Substitutions in an antibody Fv designed against a monooxygenase

The target was a monooxygenase from Alphaproteobacteria: MGRVLAVVTYGLPEGTSREAAVQMFRDSIPRYMATEGLLRKNVLYREGLGGGAYLWESQEAAEAAYNPEWVAYMTEKYNQPPTVEFYEMPITMDREYDTVYDEGAVADAAE

The starting Fv, numbered sequentially along each chain, was: VH: QVQLQQSGPELVRPGVSVKISCKGSGYTSKYDSFHWVKQSHAESLEWIGVIFLRFSYTNYNQKFKDKATMTVDISSSTAYLELARLTSEDSAIYYCARALPGTLILAYWGQGTLVTVSS VL: DIVMTQTPKFLLVSAGDKVTITCKASQSVVFFLTWYQQKPGQSPKLLIYYASNRHTGVPDRFTGSGYGTDFTFTISTVQAEDLAVYFCQQDFDSPETFGGGTKVEIK

Computed backbone of the complex, before any changes:
Amino acid sequence: MGRVLAVVTYGLPEGTSREAAVQMFRDSIPRYMATEGLLRKNVLYREGLGGGAYLWESQEAAEAAYNPEWVAYMTEKYNQPPTVEFYEMPITMDREYDTVYDEGAVADAAE
Amino acid sequence: QVQLQQSGPELVRPGVSVKISCKGSGYTSKYDSFHWVKQSHAESLEWIGVIFLRFSYTNYNQKFKDKATMTVDISSSTAYLELARLTSEDSAIYYCARALPGTLILAYWGQGTLVTVSS
Amino acid sequence: DIVMTQTPKFLLVSAGDKVTITCKASQSVVFFLTWYQQKPGQSPKLLIYYASNRHTGVPDRFTGSGYGTDFTFTISTVQAEDLAVYFCQQDFDSPETFGGGTKVEIK
């Protein structure tokens, strides 16, 4: 399978300041930097809610990552169970790095 | 087979800097990393930080942020730990380590580099 | 930082004894807990990861258990070669932190 986006959200404990939430996100960076198959993570914040947009190289990598171990980690860290929604990402347009990922073109090149 | 070979012992005067190295074998993954750990005595292990090979990203234990600088040379698969403004409290064995793939579990350890700061 | 408190600090035992070492975390680390063995003059060696998983080649007499804040490491029948310092470590959050170590000596 091609690229997958996982959209993760979770409630933050009542009274969590933005500064405290951002520090909790920072404390997790080495874990996600070590994670195989994770192409990009955008951490999401608004008052009362944390999240992430996770770009995975494949469905297999995404499914392996959102396992019971990860759910336990997230639930303990934020005292809230995460919600995870998956989306196929057949096309990625990246103006920051001036690239276009198109799964059709990647499949043809791999032949 | 993962192997980590560290540079030899250092005997240095207070106030100078030292740079120790850790050469790893087979670093071809963009997710590979080097961790550094200080052992001051037999019952004292302290995590200094981690450097990810291809990202130049470092994460330091705050305790060491003004003492230690981690760098990596991707072409030689070699990590470096530089220790600045040495004092007797910096005398220790310094280990490099690598994690099991996809984790932070330190499975592979170098032989250690003894740093002795003499007055 | 998550503080790992390891007890006891020292054990003097006879070969064949059961050794039990406790590691307490200042906050939950779920199962993100590792046990190391460091024999005299050697580097730390991974024994148990994720609280209870034995690393490849580690003998059955070494076991780990626990969840959250309270973890236990056991050597069921200690052997002379098990003379070492044993450490716990968490990797739940940065910075990774180690327990203070437990020195095991064999009579």
């Amino acid at each position: 399978m091609g690229r997958v986006l996982a959209v993760v959200t979770y409630g933050l404990p009542e009274g969590t300041s933005r500064e405290a939430a951002v520090q909790m996100f920072r404390d997790s960076i080495p874990r996600y930097m070590a994670t195989e198959g994770l192409l990009r993570k955008n951490v999401l914040y608004r008052e009362g809610l944390g999240g992430g947009a996770y770009l995975w190289e494949s469905q297999e990598a995404a499914e392996a990552a959102y396992n019971p171990e990860w759910v336990a980690y997230m639930t303990e860290k934020y005292n809230q169970p995460p919600t995870v929604e998956f989306y196929e990402m057949p096309i990625t347009m990246d103006r920051e790095y001036d690239t276009v990922y198109d799964e059709g073109a990647v499949a043809d090149a791999a032949e | 087979q993962v192997q980590l070979q560290q540079s030899g012992p250092e005997l240095v005067r207070p106030g100078v800097s030292v740079k120790i190295s850790c050469k790893g074998s087979g670093y071809t993954s963009k997710y590979d990393s080097f961790h550094w750990v200080k052992q001051s005595h037999a019952e004292s292990l302290e995590w200094i930080g981690v450097i990810f090979l291809r990202f130049s990203y470092t994460n330091y234990n705050q305790k060491f942020k003004d003492k230690a600088t981690m760098t990596v040379d991707i072409s030689s698969s070699t990590a470096y730990l530089e220790l600045a403004r040495l004092t007797s409290e910096d005398s220790a064995i310094y280990y490099c380590a690598r994690a099991l793939p996809g984790t932070l579990i330190l499975a592979y350890w170098g032989q250690g580099t003894l740093v002795t700061v003499s007055s | 930082d998550i503080v790992m408190t390891q007890t006891p600090k020292f054990l003097l035992v006879s070969a064949g004894d059961k050794v039990t070492i406790t590691c307490k975390a200042s906050q939950s680390v779920v199962f993100f807990l590792t046990w190391y063995q460091q024999k005299p003059g050697q580097s730390p060696k991974l024994l148990i990861y994720y609280a209870s998983n034995r690393h490849t080649g580690v003998p059955d007499r070494f076991t780990g258990s626990g969840y959250g804040t309270d973890f236990t490491f056991t050597i069921s029948t200690v052997q002379a070669e098990d003379l070492a310092v044993y450490f716990c470590q968490q990797d739940f959050d940065s910075p990774e932190t180690f327990g203070g170590g437990t020195k095991v000596e064999i009579k």

All structures and binding outcomes here were predicted by computation, and none was measured in an experiment.

1. The first mutant carried VH Asn59→Tyr, in CDR-H2, where the asparagine lay against target Pro30. The model suggested that the substitution raised affinity, and the mutant became the running best. The tyrosine reached target Ile29 as well as Pro30 and hydrogen-bonded to the backbone of target Arg26, while VH Val50 also met Pro30. The larger ring probably covered this nonpolar patch of helix better than a small amide could.

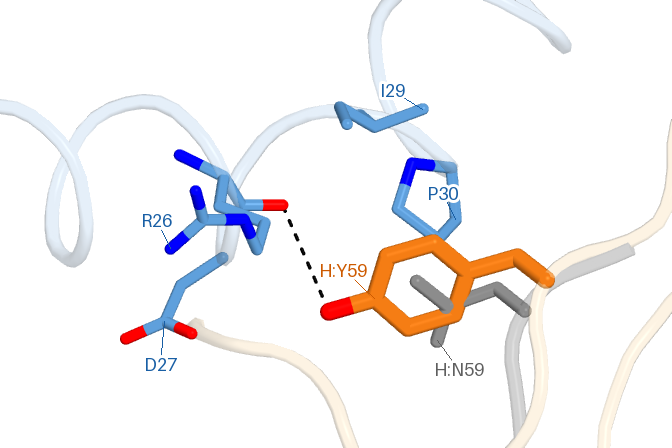
VH Asn59→Tyr beside target Arg26, Asp27, Ile29 and Pro30, with the old side chain gray, the new one orange and the target residues blue. The close-ups each come from a single predicted structure, whose polar contacts are dashed; the discussion ignores those that don't recur across predictions.

2. VH Gly102→Asn added a side chain in CDR-H3, where glycine only grazed target Ala34, Thr35 and Glu36. Against the running best, it was predicted to leave binding about unchanged, and it was not kept. The asparagine rested on target Glu36 and hydrogen-bonded to its backbone. That bond may have done little more than repay the cost of displacing water from the polar groups.

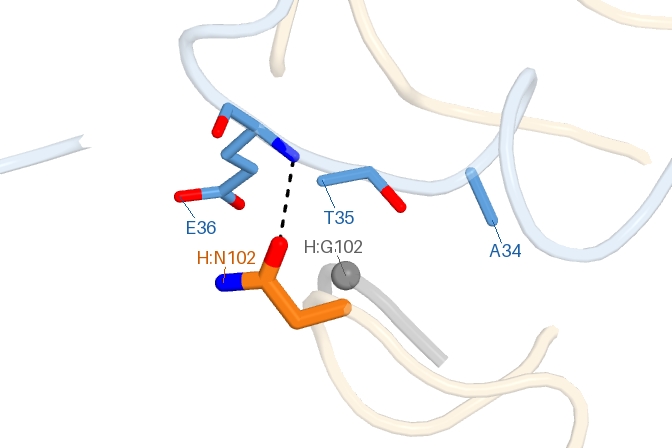
VH Gly102→Asn beside target Ala34, Thr35 and Glu36.

3. VH Gly102→Asn was next paired with VL Phe32→Leu. The glycine skimmed target residues 34 to 36, and the CDR-L1 phenylalanine contacted target Arg31 and Tyr73. This mutant was predicted to outperform the running best, and both substitutions were carried forward. VH Asn102 again bonded to the backbone of target Glu36, while VL Leu32 kept only the contact with target Tyr73. Since the asparagine alone had made little difference, the gain probably involved the leucine, although its reduced contacts did not show why.

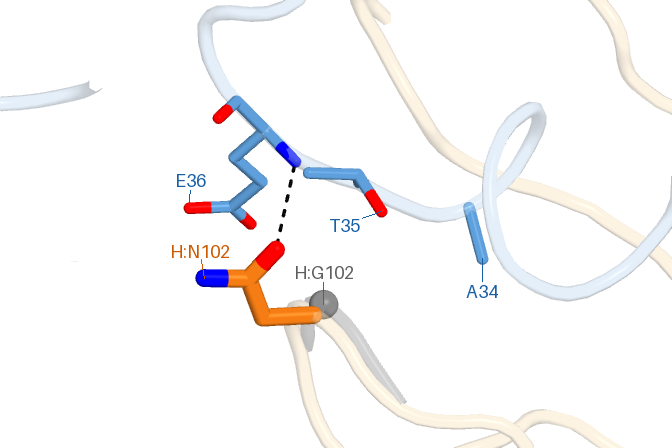
VH Gly102→Asn near target Ala34, Thr35 and Glu36.

4. VH Tyr31→Lys replaced a CDR-H1 ring that lay on target Glu36 and hydrogen-bonded to the backbone of target Gly37. The model suggested lower affinity, and the mutant was set aside. The lysine made no lasting contact despite the nearby glutamate, and VH Asn102 lost its bond to the target backbone. This loop of the target seemed better served by a firm ring with a hydroxyl than by a flexible positive charge.

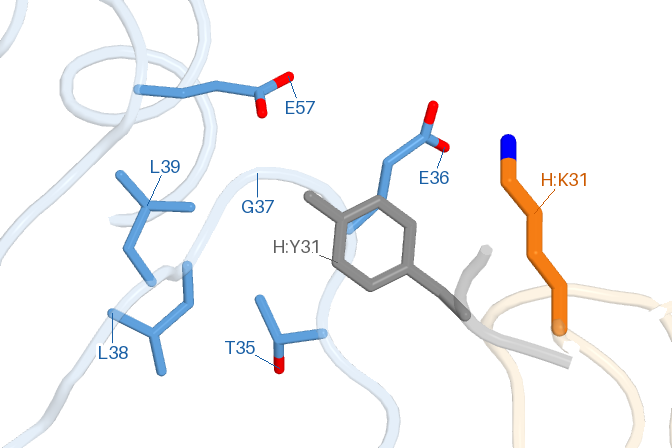
VH Tyr31→Lys with the target loop residues Thr35, Glu36 and Gly37 and their neighbors.

5. VH Asn102→Gly removed the side chain that touched target Glu36 and bonded to its backbone. Predicted binding was about equal to that of the running best, which retained the asparagine. The restored glycine made only glancing contact with the target. The hydrogen bond thus appeared dispensable, which pointed to VL Leu32 as the main source of the gain in mutant 3.

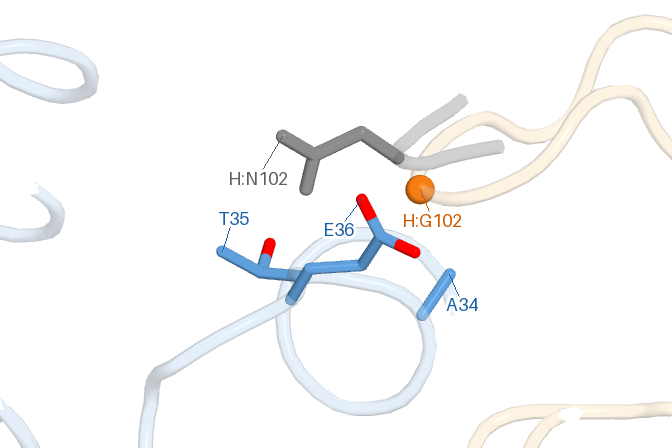
VH Asn102→Gly beside target Ala34, Thr35 and Glu36.

6. This mutant combined VH Tyr31→Leu, VH Val50→Leu, VH Tyr59→Phe and VL Asp93→Glu. The tyrosines bonded to the target backbone at Gly37 and Arg26, respectively, and the valine touched target Pro30. The CDR-L3 aspartate formed a salt bridge with target Lys77 while lying close to target Asp27. The mutant was predicted to perform far worse than the running best and was dropped. The new VH residues all kept nonpolar contacts, but both hydroxyl bonds were gone. VL Glu93 lost the salt bridge yet stayed near the like charge of target Asp27. These polar losses plausibly added up, though no single substitution could be blamed.

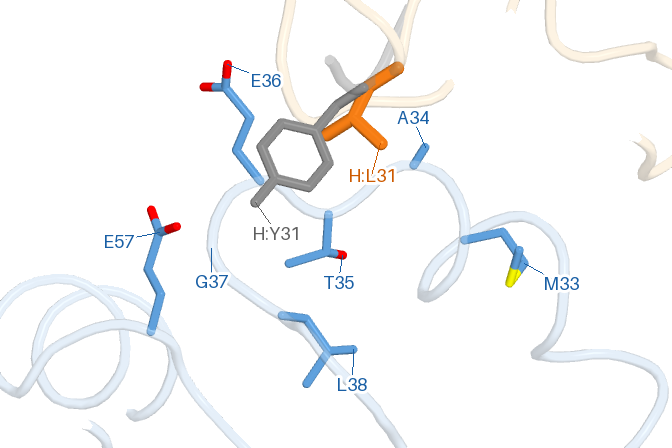
VH Tyr31→Leu with target residues including Thr35, Glu36 and Gly37.

7. VH Phe52→Leu, Tyr59→Arg, Asn102→Gly and Leu104→Thr were made together. On the target, the phenylalanine covered Pro30, Met33 and Ala34, the tyrosine Arg26, Ile29 and Pro30, the asparagine Glu36, and the leucine Pro30 and Arg31. The model suggested much lower affinity, so none was kept. VH Arg59 gained a salt bridge with target Asp27, and VH Gly102 a backbone bond with target Ala34. However, VH Leu52 no longer reached Ala34, the arginine left Ile29 and Pro30, and VH Thr104 fell out of contact. The new polar interactions apparently could not make up for the lost nonpolar cover.

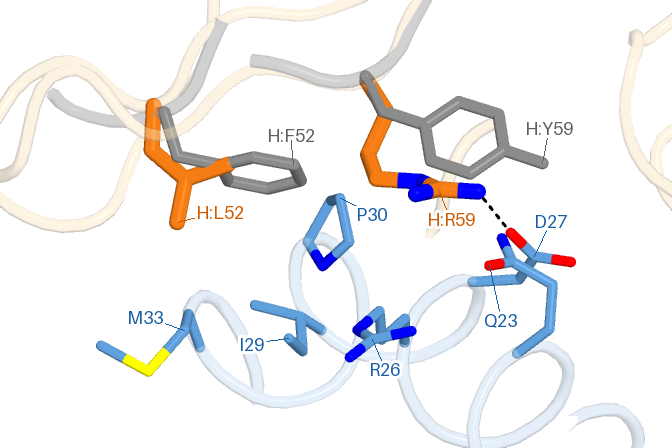
VH Tyr59→Arg and Phe52→Leu near target Arg26, Asp27, Ile29, Pro30 and Met33, with the old binder laid onto the new pose.

8. VL Phe31→Gly and VL Tyr50→Asp removed a CDR-L1 ring that touched target Glu69 and a CDR-L2 ring that by then had no persistent contact. Against the running best, the pair was predicted to make little difference, and it was not adopted. Neither new residue engaged the target, so the rings probably contributed little. VH Tyr59 also lost its bond to target Arg26, hinting that this bond mattered less than its ring.

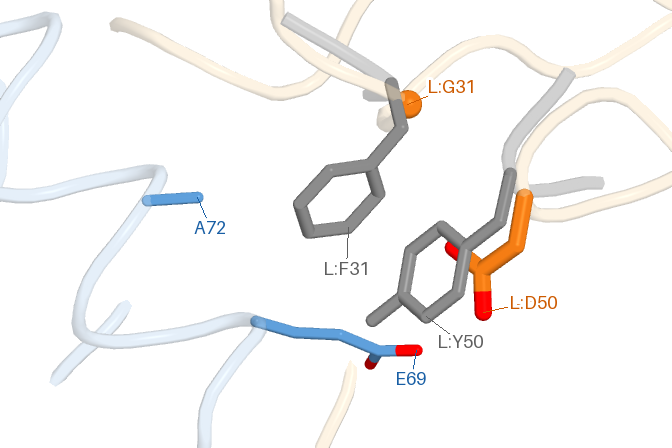
VL Phe31→Gly and Tyr50→Asp with target Glu69 and Ala72.

9. VL Glu96→Met changed a CDR-L3 residue that just brushed target Pro30. The mutant was predicted to perform on par with the running best, which stood. The methionine found no stable contact, although nearby VL Ser94 engaged target Asp27 more closely. A nonpolar side chain presumably offered little where it did not settle against the target.

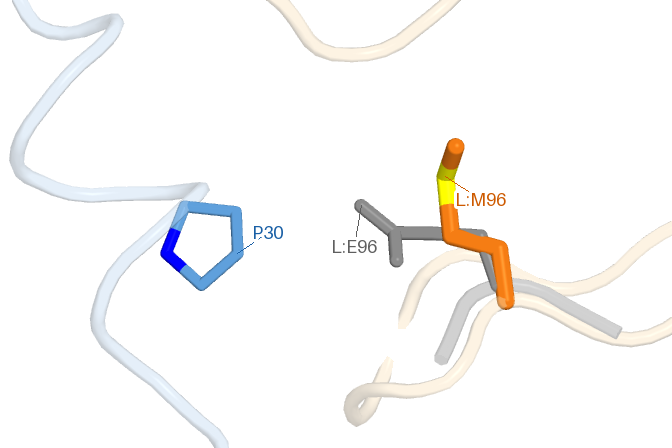
VL Glu96→Met with target Pro30.

10. VH Leu104→Pro altered the CDR-H3 residue lying against target Pro30 and Arg31. The model suggested a large fall in affinity, and the leucine stayed. The proline did not hold contact with the target, and VH Val50 and Phe52 both lost target Pro30. The leucine therefore seemed to support a whole nonpolar cluster, although proline may also have distorted the loop by restricting its backbone.

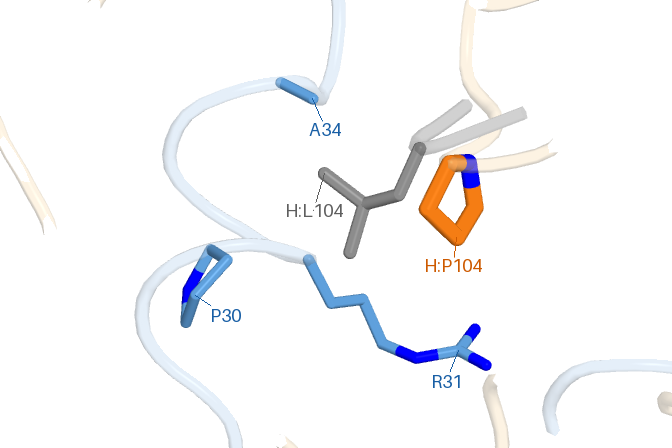
VH Leu104→Pro with target Pro30, Arg31 and Ala34.

11. VH Val50→Met was combined with VH Tyr59→Thr. Both old residues touched target Pro30, and the tyrosine also reached target Arg26 and Ile29. Against the running best, the pair was predicted to give a poorer binder and was discarded. Both new side chains touched only Pro30, and VH Phe52 lost target Pro30 and Ala34. Threonine was probably too short to replace the ring, but the methionine may also have crowded its neighbors.

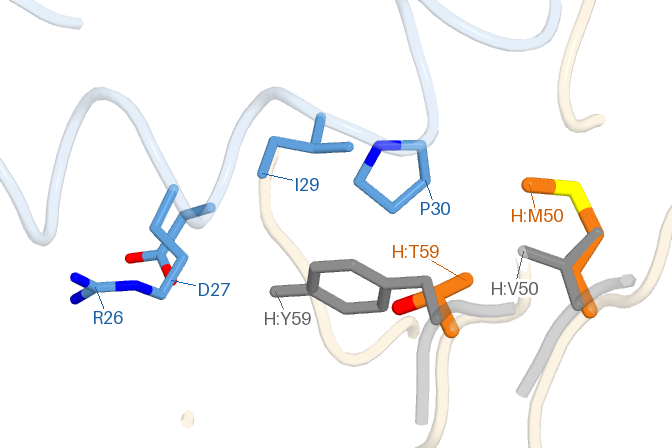
VH Tyr59→Thr and Val50→Met with target Arg26, Asp27, Ile29 and Pro30.

12. VH Leu53→Ile and Phe55→Arg, both in CDR-H2, were joined with VL Phe31→Gly and Tyr50→Asp. Of the old residues, only VL Phe31 consistently touched the target, at Glu69. The mutant was predicted to perform better than the running best and replaced it, with all four substitutions. No new residue made a lasting contact, and VL Leu32 drew away from target Tyr73, so the contacts did not explain the gain. Because the VL pair had been neutral in mutant 8, the VH pair probably contributed, alone or in combination with it.

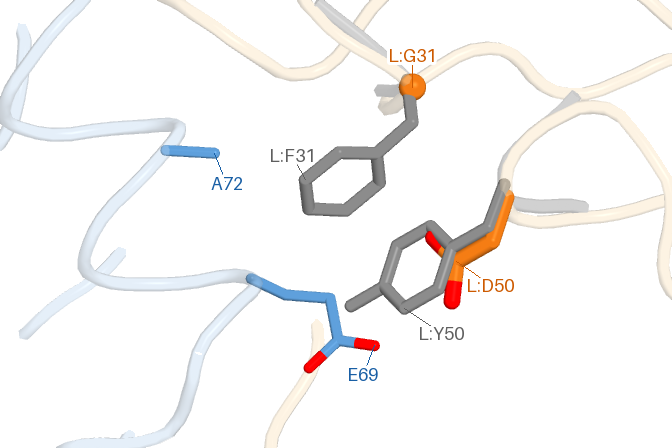
VL Phe31→Gly and Tyr50→Asp near target Glu69 and Ala72.

13. This mutant carried VH Tyr57→Gln with VL Ser28→Lys, Asp91→Leu and Asp93→Arg. The tyrosine lay on target Ile29 and Met33, and the serine on target Glu76. VL Asp91 held target Arg31 through a salt bridge and a backbone hydrogen bond, and VL Asp93 paired with target Lys77. The model suggested far lower affinity, and the mutant was dropped. VL Lys28 and Arg93 formed new salt bridges with target Glu76 and Asp27, respectively. However, the bridges to Arg31 and Lys77 vanished, and VH Gln57 lost target Ile29. The original pairings may have been worth more than the new ones, but their effects were not separated.

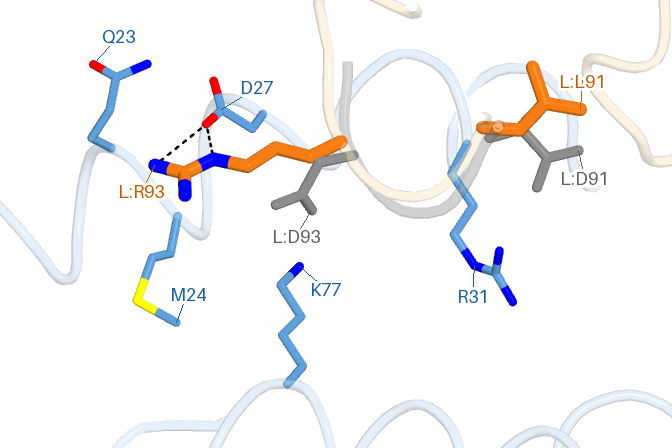
VL Asp93→Arg and Asp91→Leu with target residues including Asp27, Arg31 and Lys77.

14. VH Leu104→Tyr was paired with VL Leu32→Val. The VH leucine rested on target Pro30 and Arg31, whereas the VL leucine only grazed target Arg31 and Tyr73. The pair was predicted to bind much more poorly than the running best and was not kept. The model could not place this mutant reliably, so no new contacts could be read. Tyrosine may have been too bulky for the leucine's site, though the valine could have contributed.

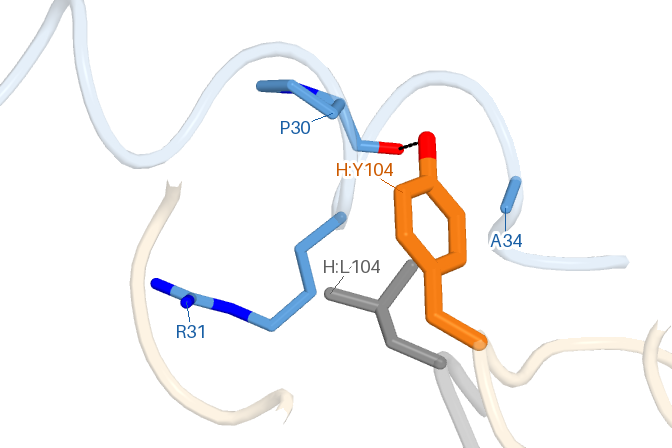
VH Leu104→Tyr with target Pro30, Arg31 and Ala34.

15. VH Ser56→Gly changed a CDR-H2 residue without regular target contact, and VL Ser28→Lys changed one that touched target Glu76. The mutant was predicted to perform about as well as the running best, which was retained. The glycine remained out of contact, and the lysine lay against Glu76 without forming a salt bridge. The interface was nearly unaltered, which likely accounted for the result.

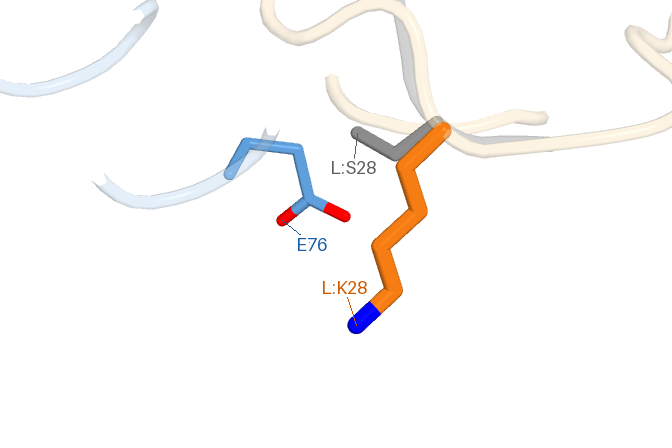
VL Ser28→Lys with target Glu76.

The best design overall was mutant 12, which carried VH Leu53→Ile, Phe55→Arg, Asn59→Tyr and Gly102→Asn with VL Phe31→Gly, Phe32→Leu and Tyr50→Asp. It was predicted to bind far better than the starting Fv, with a confidently modeled interface.

Its sequence was: VH: QVQLQQSGPELVRPGVSVKISCKGSGYTSKYDSFHWVKQSHAESLEWIGVIFIRRSYTYYNQKFKDKATMTVDISSSTAYLELARLTSEDSAIYYCARALPNTLILAYWGQGTLVTVSS VL: DIVMTQTPKFLLVSAGDKVTITCKASQSVVGLLTWYQQKPGQSPKLLIYDASNRHTGVPDRFTGSGYGTDFTFTISTVQAEDLAVYFCQQDFDSPETFGGGTKVEIK

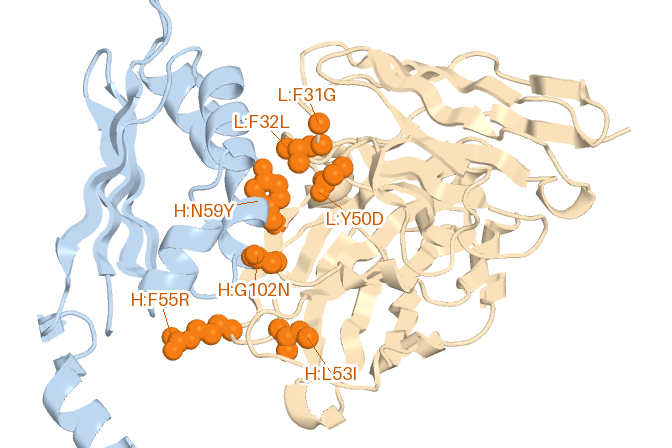
The whole final complex, with the target pale blue, the binder pale orange and the side chains that differ from the start shown as orange spheres.

The predictions favored broad nonpolar cover of the target helix at Ile29, Pro30, Met33 and Ala34, supplied by VH Val50, Phe52, Tyr57, Tyr59 and Leu104. The clearest preferences were for tyrosine at VH 59 and leucine at VH 104. The target loop at Glu36 and Gly37 suited a tyrosine at VH 31, while VH 102 accepted asparagine or glycine. The favored designs kept VL Asp91 and Asp93 opposite target Arg31 and Lys77, and VL Phe92 against target Tyr73, Glu76 and Lys77, although these residues were never tested singly. Leucine appeared preferable to phenylalanine at VL 32, and the rings at VL 31 and 50 were expendable. The predictions argued against proline at VH 104, lysine at VH 31, and combinations that gave up cover of target Pro30 or the existing salt bridges, even when new charge pairs formed in exchange.